A nanobody against a HEAT repeat domain-containing protein from Eubacteriales

Target sequence: MIFGDKSKKIETYAKKGKSAKIIPLLTDRKKDVRMSAIKALGNIGDDHCVNNLLLLLGDPDPEIRRQTAASLGDIGKDVCKTHLQSRVKQETDEKVLDAMHDSIMRISAKVGYVK

Starting nanobody, numbered sequentially: QVQLVESGGGSVQAGGSLRLSCAASGKTSDLKAIGWFRQAPGKEREGVAALHLRSLITYYADSVKGRFTVSLDNAKNTVYLQMNSLKPEDTALYYCAASKRSSSYLLPPEKYDYWGQGTQVTVSA

In silico complex, binder last:
């Protein structure tokens, strides 16, 4: 019940691009809320989203790191790719590595397109 | 099943160059990495270089770093190993191998699922 309310607020804030309202939820007690916030910041993609998501590449929970890598891939900025390439060297979880490699590929395809 | 076929081996003098090819065929969709290994007579098989097939991140053994380059031709399903500044100690049977695993480093031979037959590289002084 309470998770459902925060999930709906996260969706509303994401549609309006209000990353500042979502960022505090990255430290919510409930993991499902933190995961939803990470996904939503990936859909907004402003500099605040990037900076906060980059910190989460070091989170002790591999599922948080995996979703963070995926969200950085969704943002698609070159700075995201650079940090993912560096963090791959330190990562040990195979599912997180898969997400990092996939996001690097997605960003490379996007950034390589010059018009 | 996946088939890997190496080519491009041969004899060169020290300081020379060779390019090895590894052509992959069969059910390649689950592959994450292609690695190059070598085995000199009386020695254990050792990792030389690897390429992650999605991110194109490369890994090299310290002994070859700066001299060897791995690359991918997606259209031909072929991975290359460009070997420059060759030394007599590079003499070995070179194998390509494919892994279903992602990694942050050169994977050891036991983590590779498919192997080619090998191609000989001989570097004379």

All structures and outcomes here were computed, so each verdict reflects a predicted interface score and not a measured affinity.

Variant 1. H52L with S55T, both in CDR2, gave a far poorer predicted binder than the starting design. The binder's His52 had rested against target His101, while Ser55 hydrogen-bonded to that histidine and packed on it and Ile104. Leucine is nonpolar and threonine adds a methyl branch, so either might disturb the fit, but the variant could not be placed reliably.

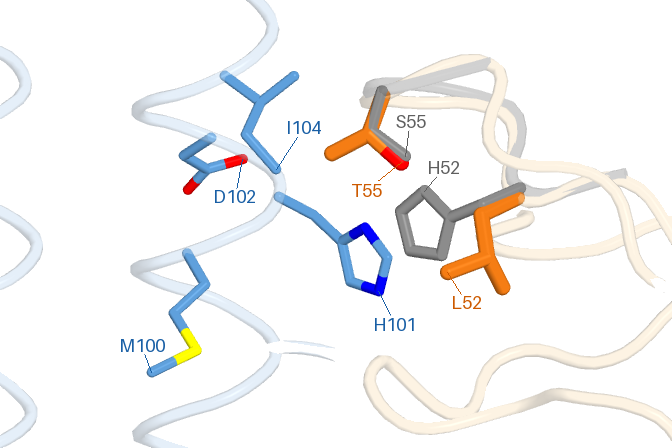
H52L and S55T overlaid on the earlier pose near target His101 and Ile104, with old side chains gray, new ones orange and target residues blue. Each close-up shows one of several predicted models, with close polar atoms joined by dashes; some don't hold up in repeat predictions, and the text doesn't count them.

Variant 2. I57K was far inferior by the score, and the starting design was kept. In CDR2, Ile57 had lain against target Val88 and His101. No dependable pose emerged with lysine, whose charge probably suits that largely nonpolar contact poorly.

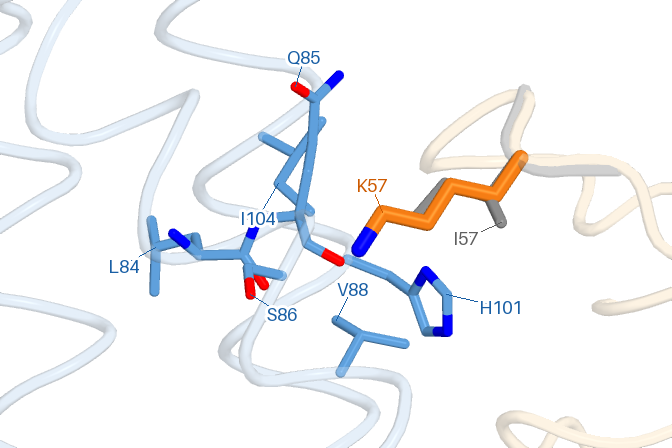
I57K overlaid on the earlier pose beside target Val88, His101 and Ile104.

Variant 3. The CDR3 mutations R101N and S102Y together made a much poorer predicted binder. The binder's Arg101 had formed a salt bridge with target Glu94, and its Ser102 had packed on Leu97 and Asp98, hydrogen-bonding to the latter. The binding mode became uncertain, with lost charge and added bulk both possible causes.

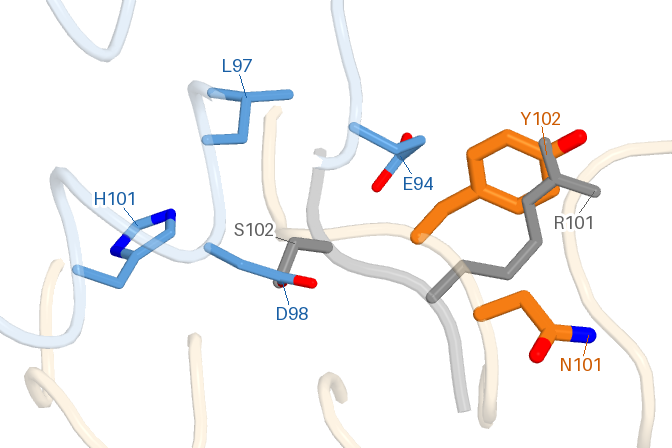
R101N and S102Y with target Glu94, Leu97 and Asp98.

Variant 4. S102D alone was also far inferior by the score, with no trustworthy pose. Aspartate cannot normally donate the hydrogen bond that serine offered target Asp98, and it would likely be repelled by that acidic neighbor.

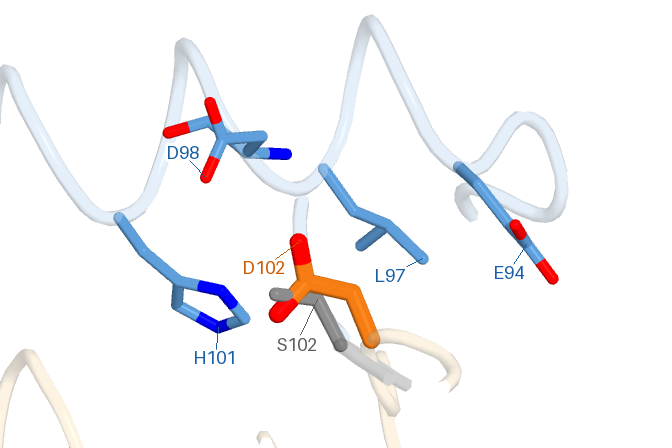
S102D with target Glu94, Leu97 and Asp98.

Variant 5. Combining H52F and S55I produced a far poorer predicted binder. Both contacts with target His101 became nonpolar, and isoleucine lacks the hydroxyl behind Ser55's hydrogen bond. The complex was too uncertain to show which mutation mattered more.

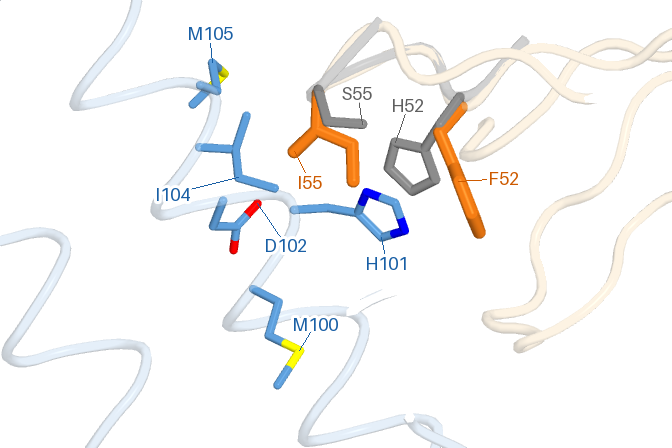
H52F and S55I overlaid on the earlier pose around target His101 and Ile104.

Variant 6. S55G with Y59Q was greatly inferior by the score and left the pose unresolved. The binder's Tyr59, in CDR2, had only grazed target Val88 and His101. Glycine removed the Ser55 side chain altogether, making its lost hydrogen bond and packing a plausible explanation, though the two mutations were not separated.

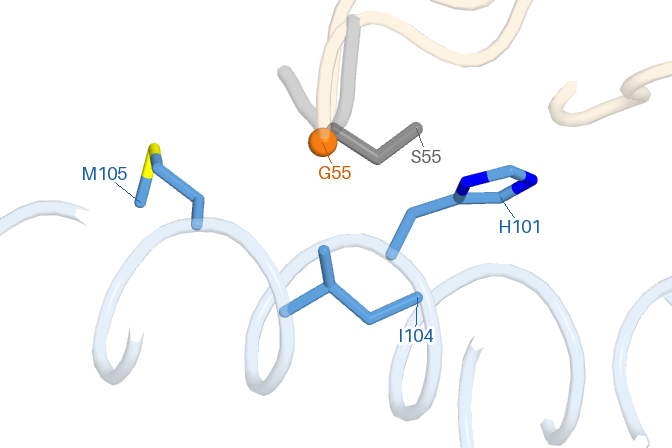
S55G overlaid on the earlier pose near target His101, Ile104 and Met105.

Variant 7. With I57F, the nanobody was a far poorer predicted binder, and its placement was unreliable. Phenylalanine preserved the hydrophobic character of Ile57, but its rigid ring may be too large for the space by target Val88 and His101. Together with I57K, this suggested that the position favors a compact aliphatic side chain.

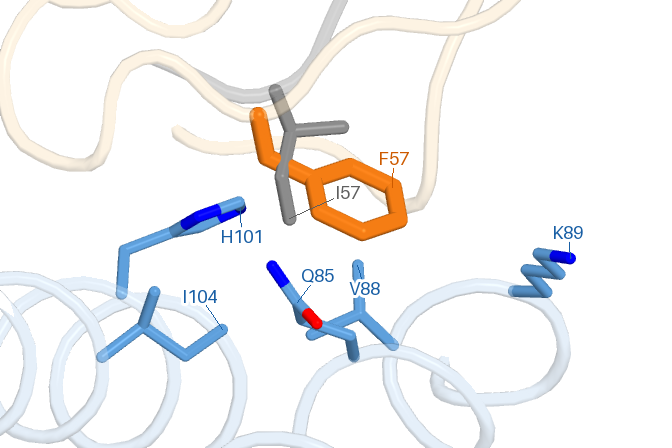
I57F with target Val88, His101 and Ile104.

Variant 8. R54K, in CDR2, was superior by the score and became the best design so far. Arg54 had packed on target Asp102 and Met105 and formed a salt bridge with Asp102. Lysine kept the bridge and the Met105 contact, consistent with a site that suits a positive tip on a hydrocarbon stem. The contacts did not reveal why lysine was preferred.

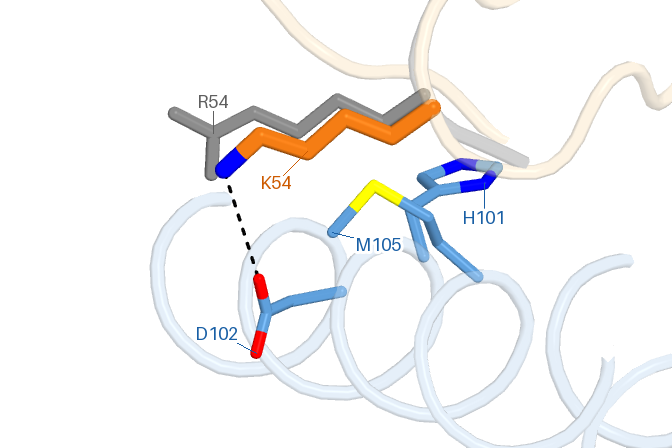
R54K with target His101, Asp102 and Met105.

Variant 9. Adding I57V and R101K gave a better predicted binder, and both were carried forward. Ile57 had touched target Gln85, Val88 and His101, whereas the smaller valine packed on His101 and Ile104. The binder's Lys101 stayed against target Glu94 without arginine's salt bridge. Glu94 gained hydrogen bonds from the backbones of binder Ser102 and Ser103 and from the Ser103 side chain, while binder Ser104 lost its contacts with target Lys89 and Glu91. The new bonds may have outweighed the losses, but neither mutation can be credited alone.

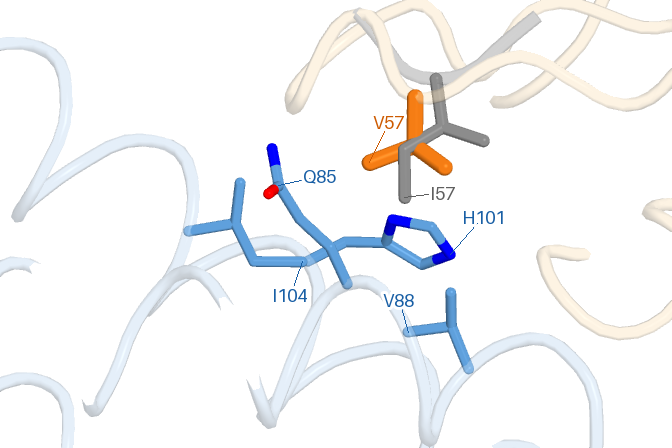
I57V with target Gln85, Val88, His101 and Ile104.

Variant 10. S103G was inferior by the score to the new best design so far. In CDR3, Ser103 had held target Glu94 through both side chain and backbone, while glycine only brushed Glu94 and Leu97. The lost hydrogen bonds, and perhaps a looser loop, probably cost more than a new contact between binder Tyr59 and target Lys89 returned.

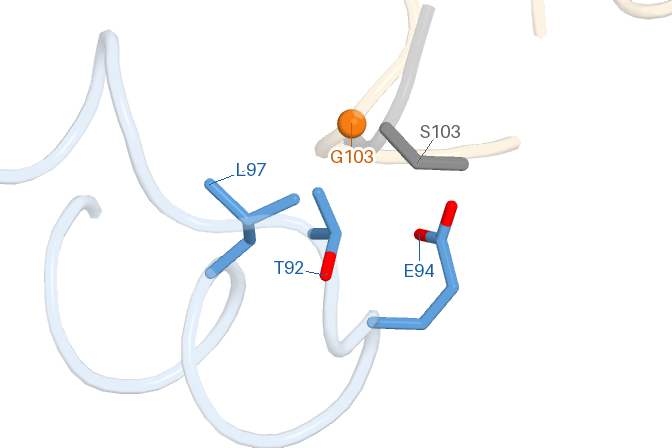
S103G with target Thr92, Glu94 and Leu97.

Variant 11. K32G and S103K together yielded a much poorer predicted binder with no credible pose. The binder's Lys32, in CDR1, had formed a salt bridge with target Asp98, which glycine cannot make. A lysine at 103 might seem suited to target Glu94, but it replaced a short, hydrogen-bonded serine and did not rescue the pair.

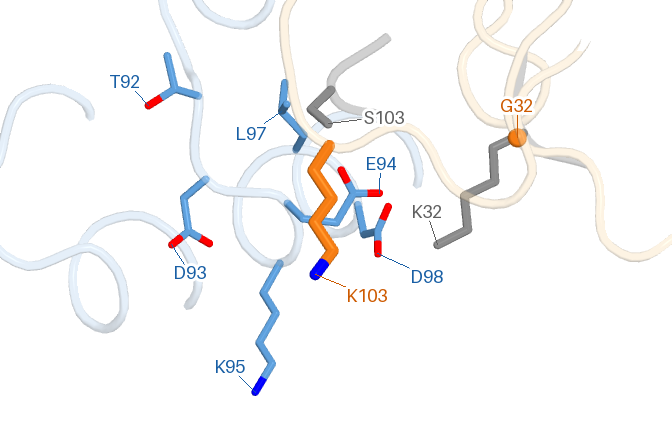
K32G and S103K overlaid on the earlier pose near target Glu94, Leu97 and Asp98.

Variant 12. K32E with S55L was far inferior by the score. Glutamate put a negative charge where lysine had paired with target Asp98, and leucine removed the hydroxyl that bonded to target His101. Either could explain the result, and no reliable pose was available to distinguish them.

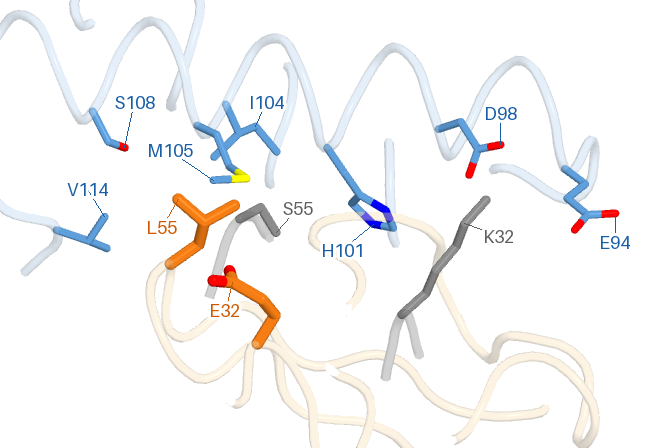
K32E and S55L with target Asp98, His101 and Ile104.

Variant 13. Y105Q, in CDR3, was a poorer predicted binder. The binder's Tyr105 had packed on target Lys89, and glutamine found no stable partner. Binder Thr58 and Tyr59 picked up contacts with Lys89, and Val57 moved from target Ile104 to Val88, but Lys101 and the Ser102 backbone let go of target Glu94. The aromatic ring may have helped seat the loop.

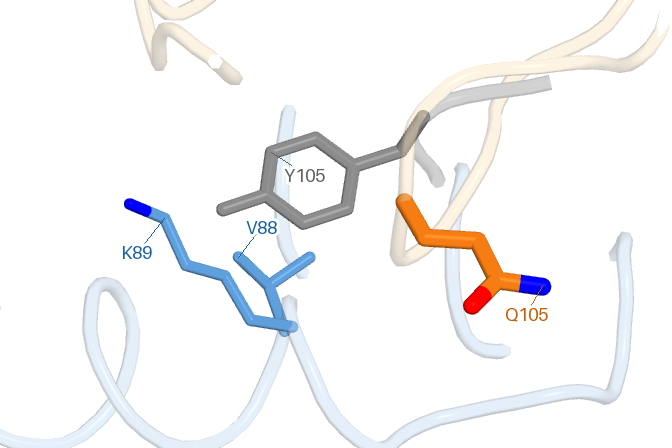
Y105Q with target Val88 and Lys89.

Variant 14. H52Q on its own was far inferior by the score, and the complex could not be modelled with confidence. Glutamine is polar and similar in size to histidine, so polarity alone seemed insufficient. The shape of the His52 ring against target His101 may be what matters.

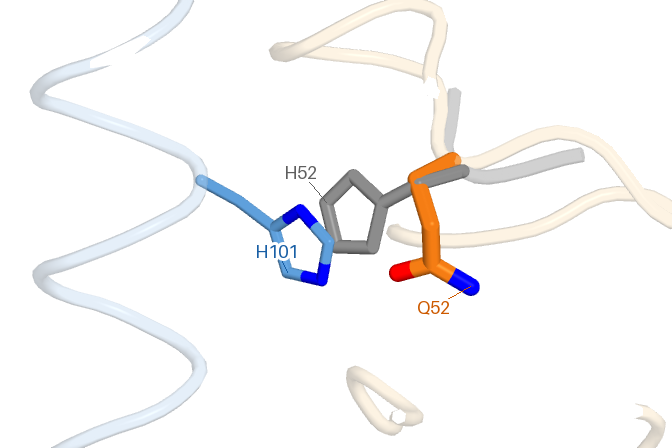
H52Q with target His101.

Variant 15. Pairing H52D with S103N made a far poorer predicted binder, again without a settled pose. Aspartate removed the ring beside target His101, and asparagine changed the reach of a hydrogen-bond donor to target Glu94. Given H52Q, losing His52 could have been enough, so little was learned about asparagine.

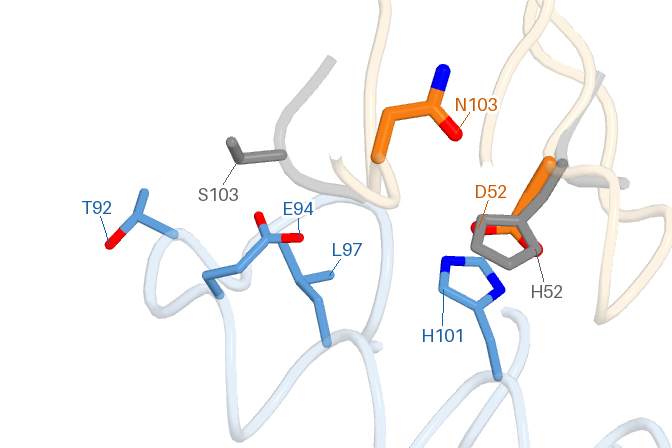
H52D and S103N overlaid on the earlier pose near target Glu94 and His101.

Variant 16. Y105D was inferior by the score. Despite its complementary charge, aspartate did not retain tyrosine's contact with target Lys89. The pose shifted: binder Tyr59 and Ser104 packed on Lys89, and Ser104 bonded to the backbone of target Glu91, but Ser103 lost its bonds to target Glu94. As with Y105Q, losing the ring coincided with fewer contacts at Glu94.

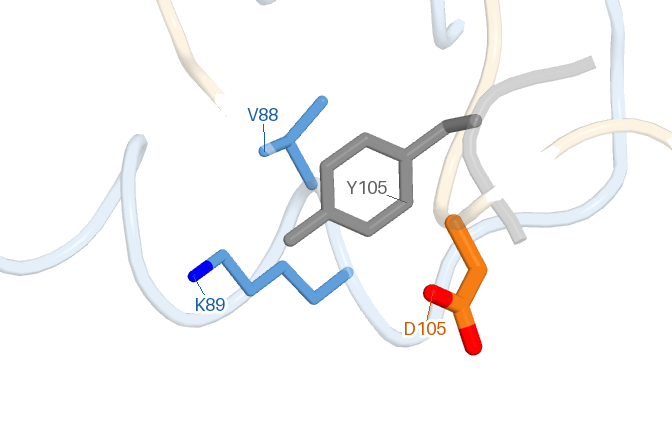
Y105D with target Val88 and Lys89.

Variant 17. S99A with P108K was a better predicted binder, and both were kept. Neither CDR3 position made lasting contact with the target before or after. Elsewhere, binder Val57 traded target Ile104 for Val88, the Thr58 backbone hydrogen-bonded to target Lys89, and Tyr59 packed on that lysine. The backbone bonds from binder Ser102 and Ser103 to target Glu94 disappeared. An indirect effect on loop shape is plausible, but similar contacts appeared with Y105Q, so they do not by themselves explain the gain.

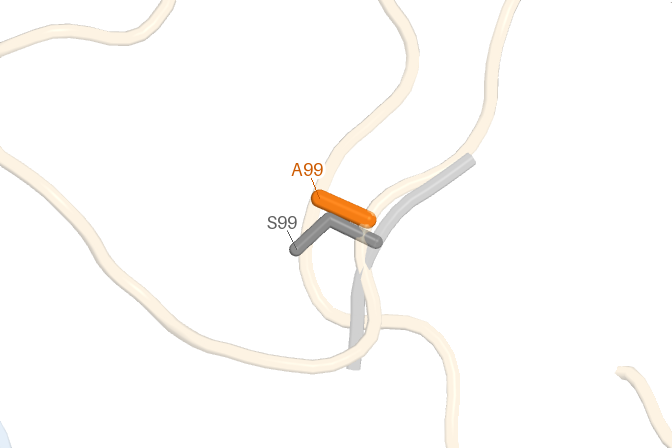
S99A, with no target residue close enough to be drawn.

The best design overall was variant 17, carrying R54K, I57V, S99A, R101K and P108K. It was far superior to the start by the score, and its interface was predicted with confidence.

Final sequence: QVQLVESGGGSVQAGGSLRLSCAASGKTSDLKAIGWFRQAPGKEREGVAALHLKSLVTYYADSVKGRFTVSLDNAKNTVYLQMNSLKPEDTALYYCAAAKKSSSYLLKPEKYDYWGQGTQVTVSA

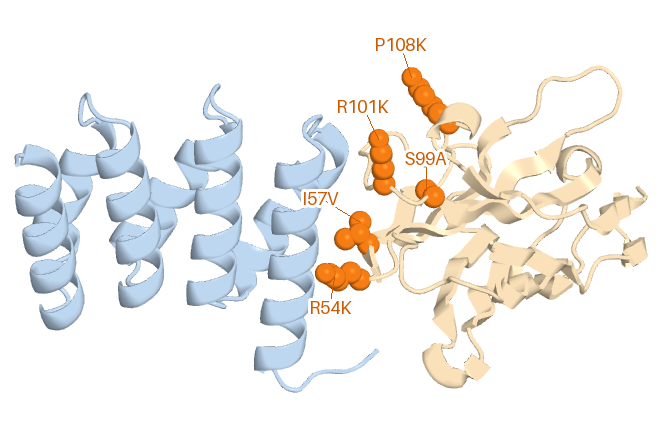
The final complex, with the target pale blue, the binder pale orange and the side chains that differ from the start shown as orange spheres.

The predictions favor a binder that surrounds target His101 with histidine at 52, serine at 55 and a compact aliphatic residue at 57, which also covers target Val88. Every variant that replaced His52 or Ser55 was a far poorer predicted binder, although Ser55 was never changed alone. Lysine and phenylalanine are best avoided at 57.

Along the target's acidic stretch, the predictions favor positive side chains and small hydrogen-bond donors. Binder Lys32 paired with target Asp98, Lys54 with target Asp102, and Lys101 lay against target Glu94. Binder Ser102 bonded to Asp98 and should not become aspartate, while serine was preferred to glycine at 103.

At target Lys89, the final model used the binder's Thr58 backbone, Tyr59 and Ser104, the last also bonding to the backbone of target Glu91. The predictions favor keeping tyrosine at binder position 105 over glutamine or aspartate. Overall, they favor conservative substitutions at the interface, and allow further gains from CDR3 positions outside it.